Reshaping an antibody against a PqqD family protein

The surface this antibody covers is a stretch of helix and loop, rich in acidic side chains with hydrophobic ones scattered between them. It belongs to an HPr-rel-A system PqqD family protein from Pseudomonadota, and the binder is an Fv, a pair of heavy and light variable domains.

The target sequence: MALPRFSALPASALKRVSLGGLEAIYHVPSGITHLLAEPVPDLLDALAQLPPGESVTPAQVLALVAERFDIVGDEPGEAPEAVVAERLAELGALGLVVIARDA

The starting design: VH: QVQLVESGGGSVQPGRSLRLSCEASGFDFEYSLMHWVRQPPGKGLEWVSSITPSGAETAYADSVKGRFTISRDNARNSLYLQMNSLRLEDTAFYYCAKLERQIISGPYSNDYWGQGTLVTVSS VL: QSVLTQPPSASGTPGQRVTISCSGSSSNIGSEDVYWYQQLPGTAPKLLIYRNDERPSGVPDRFSGSRSGTSASLAISGLRSEDEADYYCAAYDRSDFLKVVFGTGTKVTVL

Folding the sequences together gives this model.
Amino acid sequence: MALPRFSALPASALKRVSLGGLEAIYHVPSGITHLLAEPVPDLLDALAQLPPGESVTPAQVLALVAERFDIVGDEPGEAPEAVVAERLAELGALGLVVIARDA
Amino acid sequence: QVQLVESGGGSVQPGRSLRLSCEASGFDFEYSLMHWVRQPPGKGLEWVSSITPSGAETAYADSVKGRFTISRDNARNSLYLQMNSLRLEDTAFYYCAKLERQIISGPYSNDYWGQGTLVTVSS
Amino acid sequence: QSVLTQPPSASGTPGQRVTISCSGSSSNIGSEDVYWYQQLPGTAPKLLIYRNDERPSGVPDRFSGSRSGTSASLAISGLRSEDEADYYCAAYDRSDFLKVVFGTGTKVTVL
């Protein structure tokens, strides 16, 4: 089974405002504002740096973020790739990233 | 169980070279920024060098710039410090460390230190 | 190379409160989070406080940190004999994300 891949929404689809430890993220198509904590802003930034339409695995996103910051989970020894994968899936469920799946 | 194990310390004369190694286990070394920190006996901590997970970027304290080279081998979970043109003031315990770099609070620290390896530079 | 300035020593009797100052600059403490380390005799440093005032699991709540401007402070309340150690502040530097600056160190003595 192929792992899911993720890509950024178009830049015009989101409006983002930092509130310190949280970020307000307005999803233009739905009109919904989300309040999301770190590491969500960094995950969105990583995807936004990719060429338009390029999709990547959670491991590829982790490699981009890890150059600057640690990613840790709620449990000791939780793999950082798994943490990133879970956060990306949550963002996909909210419509804040695009999920590509193999049929 | 996290471990960082330094090796390669010893006694040398000024102007000689040493290579320190650090073997890591129990954490995702390939995704970790890594550091060398030294401590002269009876004195304080001094940052020496850092390297990104990919190895693409490195940084050095002014006191060692041009003489020391940090490197890593992610396939072997190993961190290295090549120390050339050693001076008396380089005498110290050298720690391999993964320093805390989270952007949010987490329930567990990922700050890890080895036991250190002693480098003595004396004539 | 910049350095964070700490008092060389601090002391108290059991049960007292001891504070340790840490003075930096706009490029480190003024811009970046502060970390505190405890170093017991003959051991490697252990992270005590991160992100100015957060405690890792296993660190007692009698240790607390704060940051204001270009300075930081570590407080030890209810001082115990096992707190006798060297304490270092540390910070990253905004000029180079890989650069780390340690404090000069403070020896805490329990009288």

Every structure and every change in binding here comes from computation, with nothing measured. Numbering runs sequentially along each chain instead of following an antibody scheme. Binder residues are marked heavy or light, and all others belong to the target. Each design is built on the running best and compared with it, beginning with the starting design.

What does heavy E57W do? Heavy Glu57, in CDR-H2, only grazes the target's Arg68.

Prediction: The effect is strongly negative. No reliable pose emerges, so the cause is uncertain, but tryptophan may be too bulky here, and it gives up a negative charge near an arginine.

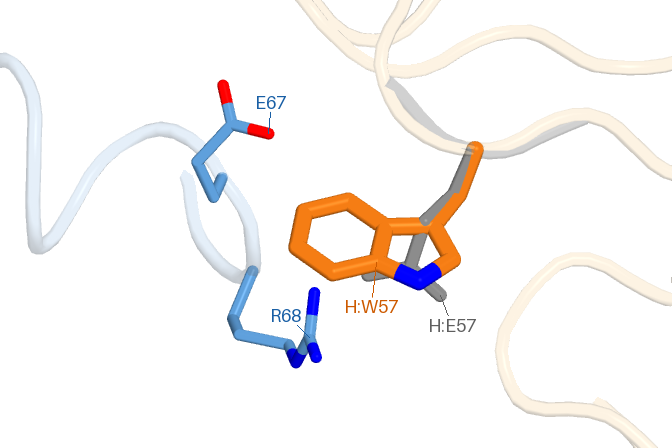
Heavy E57W laid onto the earlier pose near Glu67 and Arg68, with the old side chain gray, the new one orange and target residues blue. Here and below, any dashes link polar atoms that lie close in one sampled model; the discussion ignores those that don't recur across predictions.

How does heavy Y31L + G106R fare? Heavy Tyr31, in CDR-H1, rests against the target's helical Leu62 and Ala66, while heavy Gly106, in CDR-H3, has no lasting contact.

Prediction: Binding is about unchanged. The leucine only brushes Ala66, and the arginine skims Val72, Gly73, Asp74 and Glu78 without forming a salt bridge. Merely bringing positive charge near this acidic loop appears insufficient.

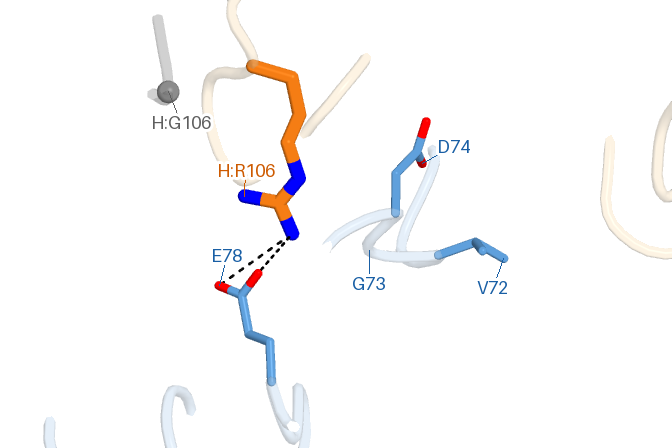
Heavy G106R with target Val72, Gly73, Asp74 and Glu78.

What about heavy L33R + N110T? Heavy Leu33 lies against Arg68, and heavy Asn110 packs against Asp70 and hydrogen-bonds to it.

Prediction: The effect is neutral. The arginine lies along Glu67, Arg68 and Phe69, bonds to the Arg68 backbone and forms a salt bridge with Asp70, while threonine keeps the hydrogen bond. The cost of confining a long, charged side chain may offset the new contacts.

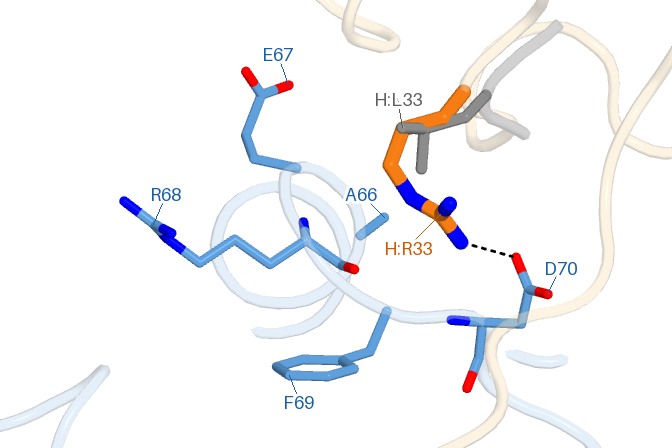
Heavy L33R with the target stretch from Ala66 to Asp70.

What happens with heavy E100Y? Heavy Glu100, in CDR-H3, sits close to the like charge of Asp70.

Prediction: This substitution weakens binding. Tyrosine removes the apparent repulsion but finds no steady partner. The contacts do not explain the loss, though the ring may suit the loop's shape poorly.

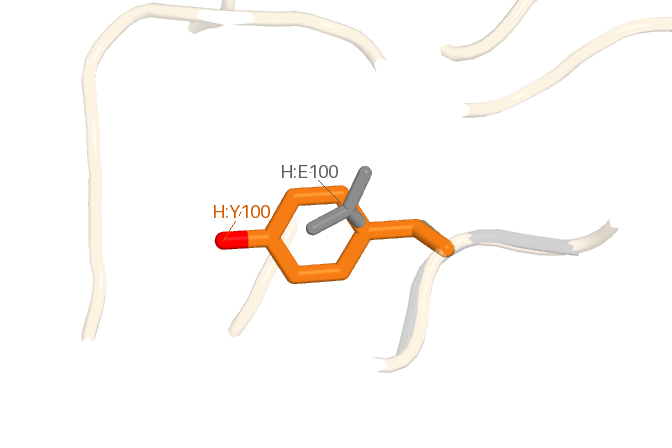
Heavy E100Y, with the old binder laid onto the new pose and no target residue close enough to draw.

How does the interface respond to heavy P53G? Heavy Pro53 nestles against Ala66 and Glu67 on the target's helix.

Prediction: The design is less likely to bind, and its pose is uncertain. Glycine removes a packing surface and frees the backbone, which could loosen CDR-H2 where it holds Glu67.

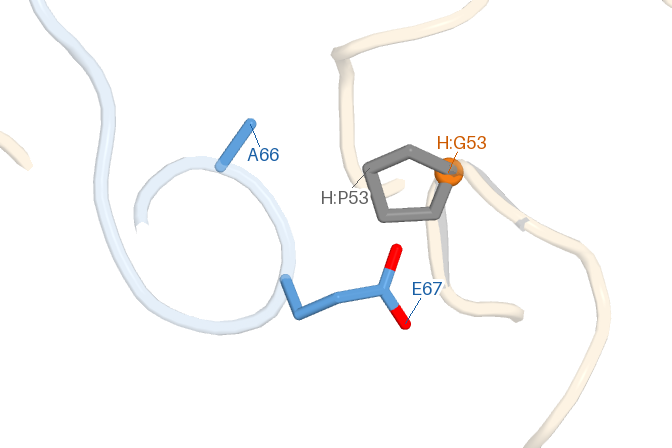
Heavy P53G laid onto the earlier pose beside Ala66 and Glu67.

What comes of heavy E57Q + Y108N? Heavy Glu57 is at the fringe of Arg68, and heavy Tyr108 covers Asp74, Glu75 and Pro76.

Prediction: The pair diminishes binding. Glutamine makes no stable contact, and asparagine barely reaches Asp74 and Pro76. Losing the broad aromatic surface is a plausible cause, but so is losing the charge at heavy 57.

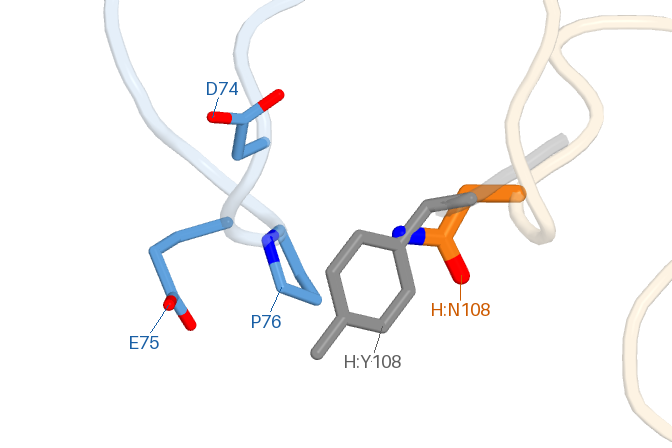
Heavy Y108N with target Asp74, Glu75 and Pro76.

What does heavy H31 offer in the substitution Y31H? The tyrosine it replaces leans on Leu62 and Ala66.

Prediction: There is little difference. Histidine leaves those residues and only grazes Asp70, and heavy Glu100 no longer sits near that aspartate. As with leucine earlier, the tyrosine's packing looks dispensable.

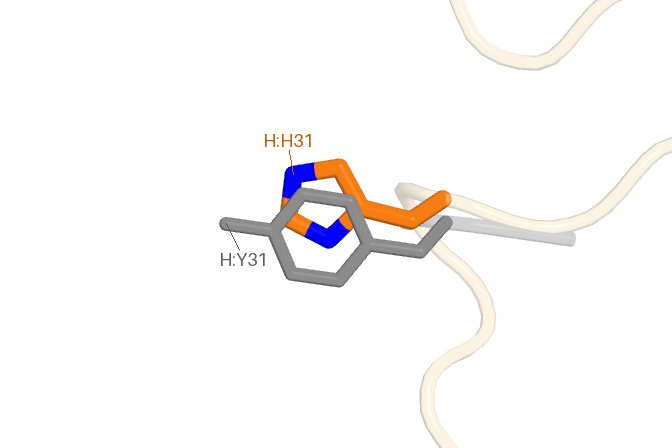
Heavy Y31H, with the old binder laid onto the new pose and no target residue near enough to show.

What follows from heavy E100R? This reverses the charge of heavy Glu100, the neighbor of Asp70.

Prediction: Binding stays about level. The arginine hardly touches Asp70, and the pose shifts. Heavy Arg101 trades a backbone bond with Asp70 for bonds to the Ala66 and Glu67 backbones, while heavy Ile103 leaves Pro39 and Asp42. Gains and losses seem to cancel.

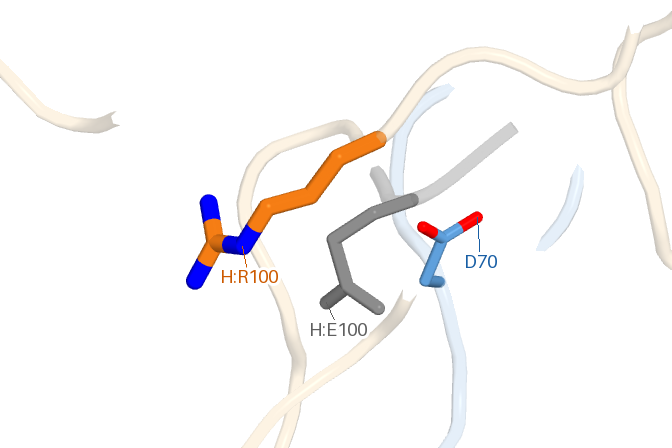
Heavy E100R with target Asp70.

How does heavy P107Y turn out? Heavy Pro107, in CDR-H3, sits against Asp74.

Prediction: The effect is positive, and this design becomes the running best. The tyrosine has no steady target contact itself, but neighboring heavy Tyr108 now also packs against Val72. The benefit may be indirect, with the loop settling differently once proline's constraint is gone.

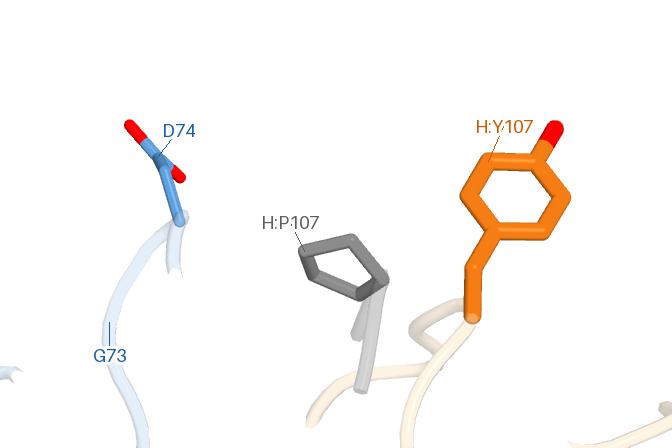
Heavy P107Y with target Gly73 and Asp74.

What does heavy T52S change? Heavy Thr52, in CDR-H2, hydrogen-bonds to Glu67.

Prediction: Binding weakens sharply, and the model finds no dependable pose. Serine keeps the hydroxyl and lacks only a methyl group, which suggests that threonine's branched shape matters, perhaps by bracing the loop.

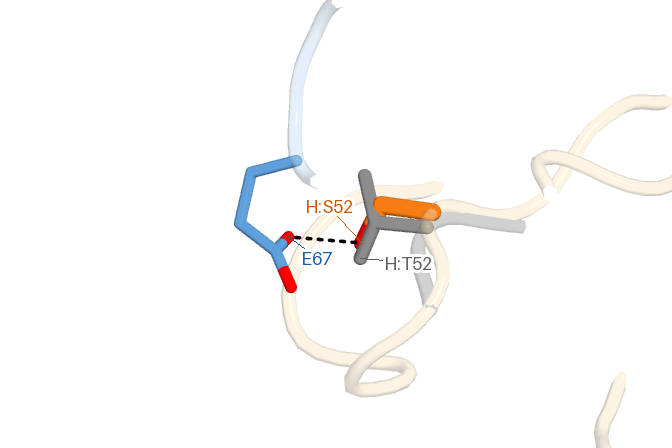
Heavy T52S with target Glu67.

What about heavy D28R + L33H? Heavy Asp28, in CDR-H1, touches Pro80, and heavy Leu33 meets Arg68.

Prediction: The pair makes no appreciable difference. The arginine keeps Pro80 and forms a salt bridge with Glu81, which heavy Tyr31 also reaches. The histidine packs against Glu67 and Arg68 and bonds to the Glu67 backbone, while heavy Ile103 loses Asp42. Added polar contacts may do little more than replace interactions with water.

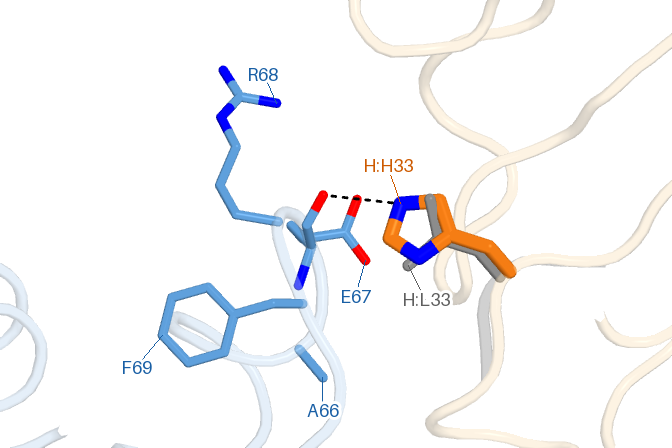
Heavy L33H with target Ala66, Glu67, Arg68 and Phe69.

Where does heavy D28G + Y31F lead? The original residues contact Pro80 and the Leu62 and Ala66 patch, respectively.

Prediction: This design is less likely to bind. Phenylalanine preserves the helix packing, but glycine loses Pro80. Since heavy 31 has tolerated larger changes, the lost contact or added flexibility at heavy 28 is the likelier cause, though neither substitution is tested alone.

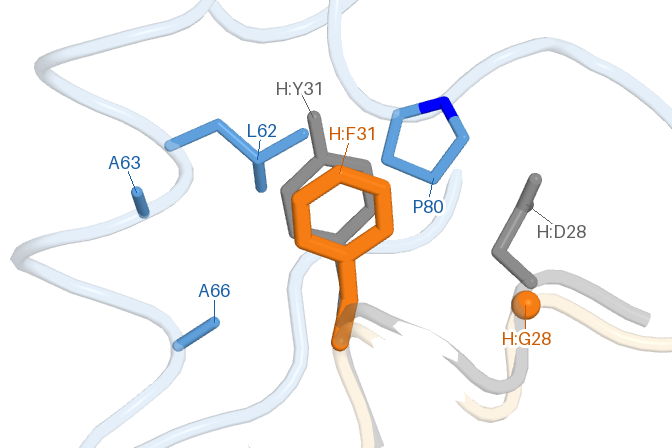
Heavy D28G + Y31F with target Leu62, Ala63, Ala66 and Pro80.

How does heavy R101F + I103H fare? In CDR-H3, heavy Arg101 lies against Phe69 and bonds through its backbone to Asp70, while heavy Ile103 covers Pro39, Asp42 and Phe69.

Prediction: The effect is heavily negative, with no trustworthy pose. The pair removes a positive charge from an acidic surface and puts a polar ring on a partly hydrophobic patch. Either could be responsible.

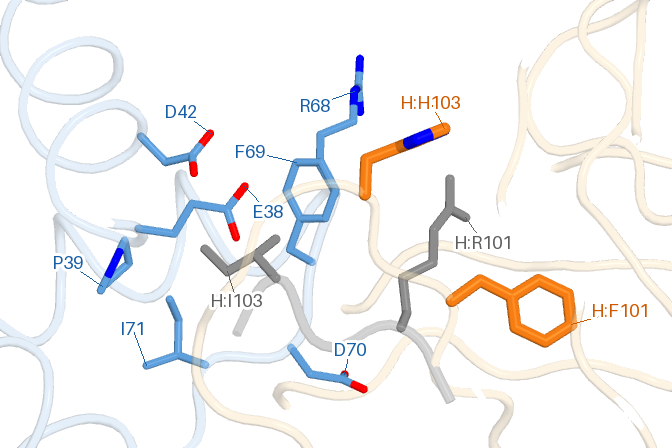
Heavy R101F + I103H laid onto the earlier pose among Glu38, Pro39, Asp42, Phe69 and Asp70.

What does heavy D28E do? It lengthens heavy Asp28, which rests on Pro80, while keeping its charge.

Prediction: Binding is essentially the same. Glutamate still meets Pro80, as arginine did, so this contact seems fairly indifferent to length and charge.

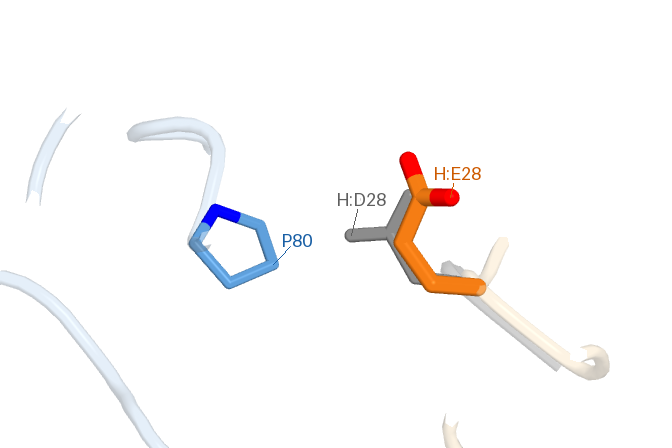
Heavy D28E with target Pro80.

What happens with heavy Q102R + I104P? Heavy Gln102 contacts Val72, and heavy Ile104 lies against Glu38 and Pro39.

Prediction: The pair strengthens binding and joins heavy P107Y in the running best. The arginine forms salt bridges with Glu38 and Asp42 and packs against Phe69. The proline meets Val72, as does heavy Ile103, which leaves its old patch. Heavy Tyr107 now touches Val72 and hydrogen-bonds to Asp74. Arginine plausibly suits the paired acids while proline steadies the rearranged loop, but their contributions cannot be separated.

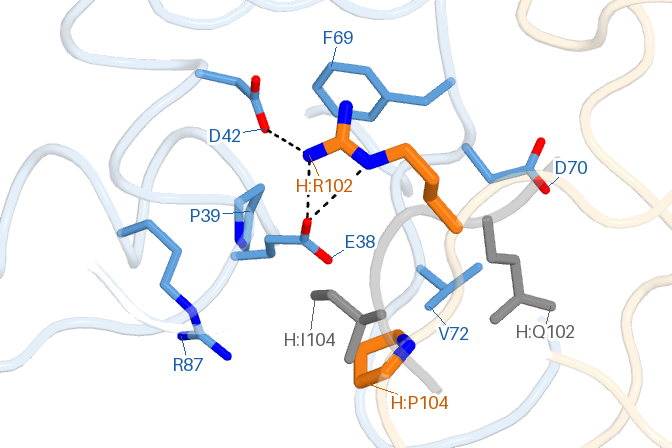
Heavy Q102R + I104P with target Glu38, Pro39, Asp42, Phe69, Asp70 and Val72.

What comes of heavy S105G + light R94Y? Neither heavy Ser105, in CDR-H3, nor light Arg94, in CDR-L3, has a persistent target contact.

Prediction: Together they boost binding, and both enter the running best. The glycine's backbone hydrogen-bonds to Glu38, while the tyrosine stays off the target. Heavy Arg101 exchanges its backbone bonds with Asp70 for a bond to the Ala66 backbone, and heavy Glu100 no longer crowds Asp70. Glycine may permit a better-fitting turn, although an indirect light chain contribution remains possible.

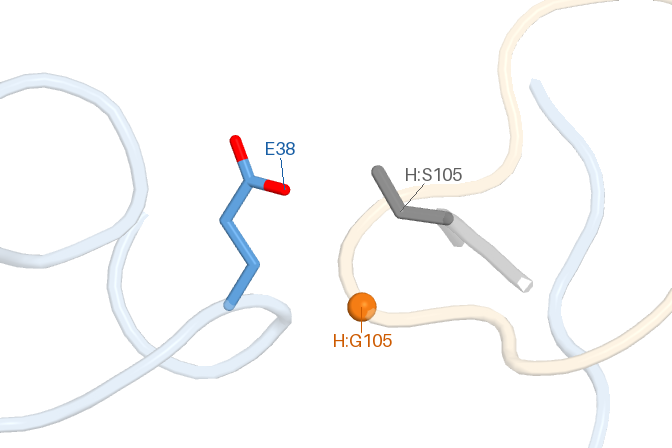
Heavy S105G beside Glu38, with the old binder laid onto the new pose.

How does heavy T52V + light F97R turn out? Heavy Thr52 hydrogen-bonds to Glu67, and light Phe97 rests against Arg68.

Prediction: The effect is neutral, so the running best stands. Valine packs against Glu67 without a hydrogen bond, and the arginine has no steady contact. Valine shares threonine's branching and serine does not, which supports shape mattering more than the hydroxyl, although the surrounding sequences differ.

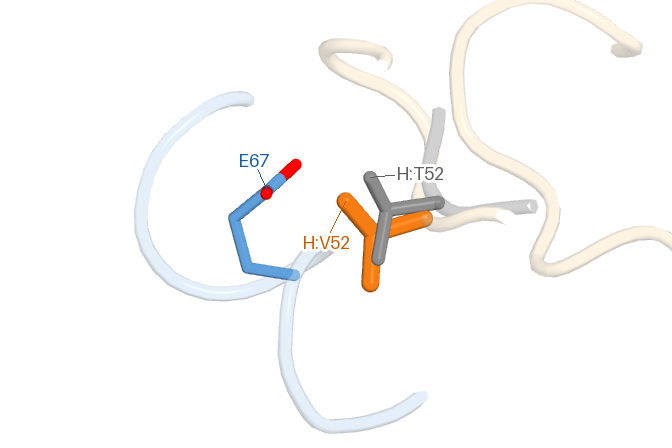
Heavy T52V with target Glu67.

The overall best carries heavy Q102R + I104P + S105G + P107Y and light R94Y. It is predicted to bind far better than the starting design, with a confidently modelled interface.

Its sequence: VH: QVQLVESGGGSVQPGRSLRLSCEASGFDFEYSLMHWVRQPPGKGLEWVSSITPSGAETAYADSVKGRFTISRDNARNSLYLQMNSLRLEDTAFYYCAKLERRIPGGYYSNDYWGQGTLVTVSS VL: QSVLTQPPSASGTPGQRVTISCSGSSSNIGSEDVYWYQQLPGTAPKLLIYRNDERPSGVPDRFSGSRSGTSASLAISGLRSEDEADYYCAAYDYSDFLKVVFGTGTKVTVL

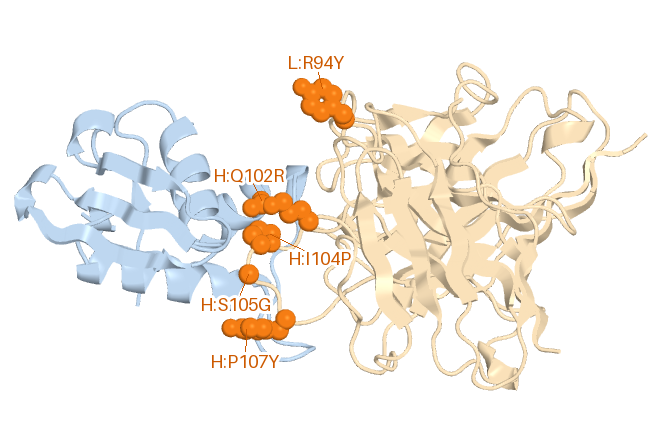
The whole final complex, with the target pale blue, the binder pale orange and the side chains that differ from the start as orange spheres.

The predictions favor a binder whose CDR-H3 meets the target's acids with well-placed positive charges and covers the hydrophobic residues between them. In the final model, heavy Arg102 bridges Glu38 and Asp42, while heavy Lys98, Arg101 and Asn110 converge on Asp70. Heavy Pro104 covers Pro39 and Phe69, next to a glycine whose backbone reaches Glu38. Heavy Ile103 meets Val72, and the tyrosines at heavy 107 and 108 spread along the loop from Val72 to Pro76.

On the helix, the model favors a compact CDR-H2, with a branched residue at heavy 52, proline at heavy 53 and heavy Ser54 bonding to Glu67. Heavy Glu57 ends up in a salt bridge with Arg68. Heavy 31 and 33 are more forgiving, and heavy 28 accepts either charge against Pro80.

The predictions argue against trimming heavy 52 or 53 and against large rings at heavy 57 or 100. On evidence from paired substitutions, they also discourage glycine at heavy 28, shrinking heavy Tyr108 and placing rings at heavy 101 and 103 together. Extra arginine is no general remedy on this acidic surface: it accompanies a predicted gain only where it reaches both Glu38 and Asp42 from a reshaped CDR-H3.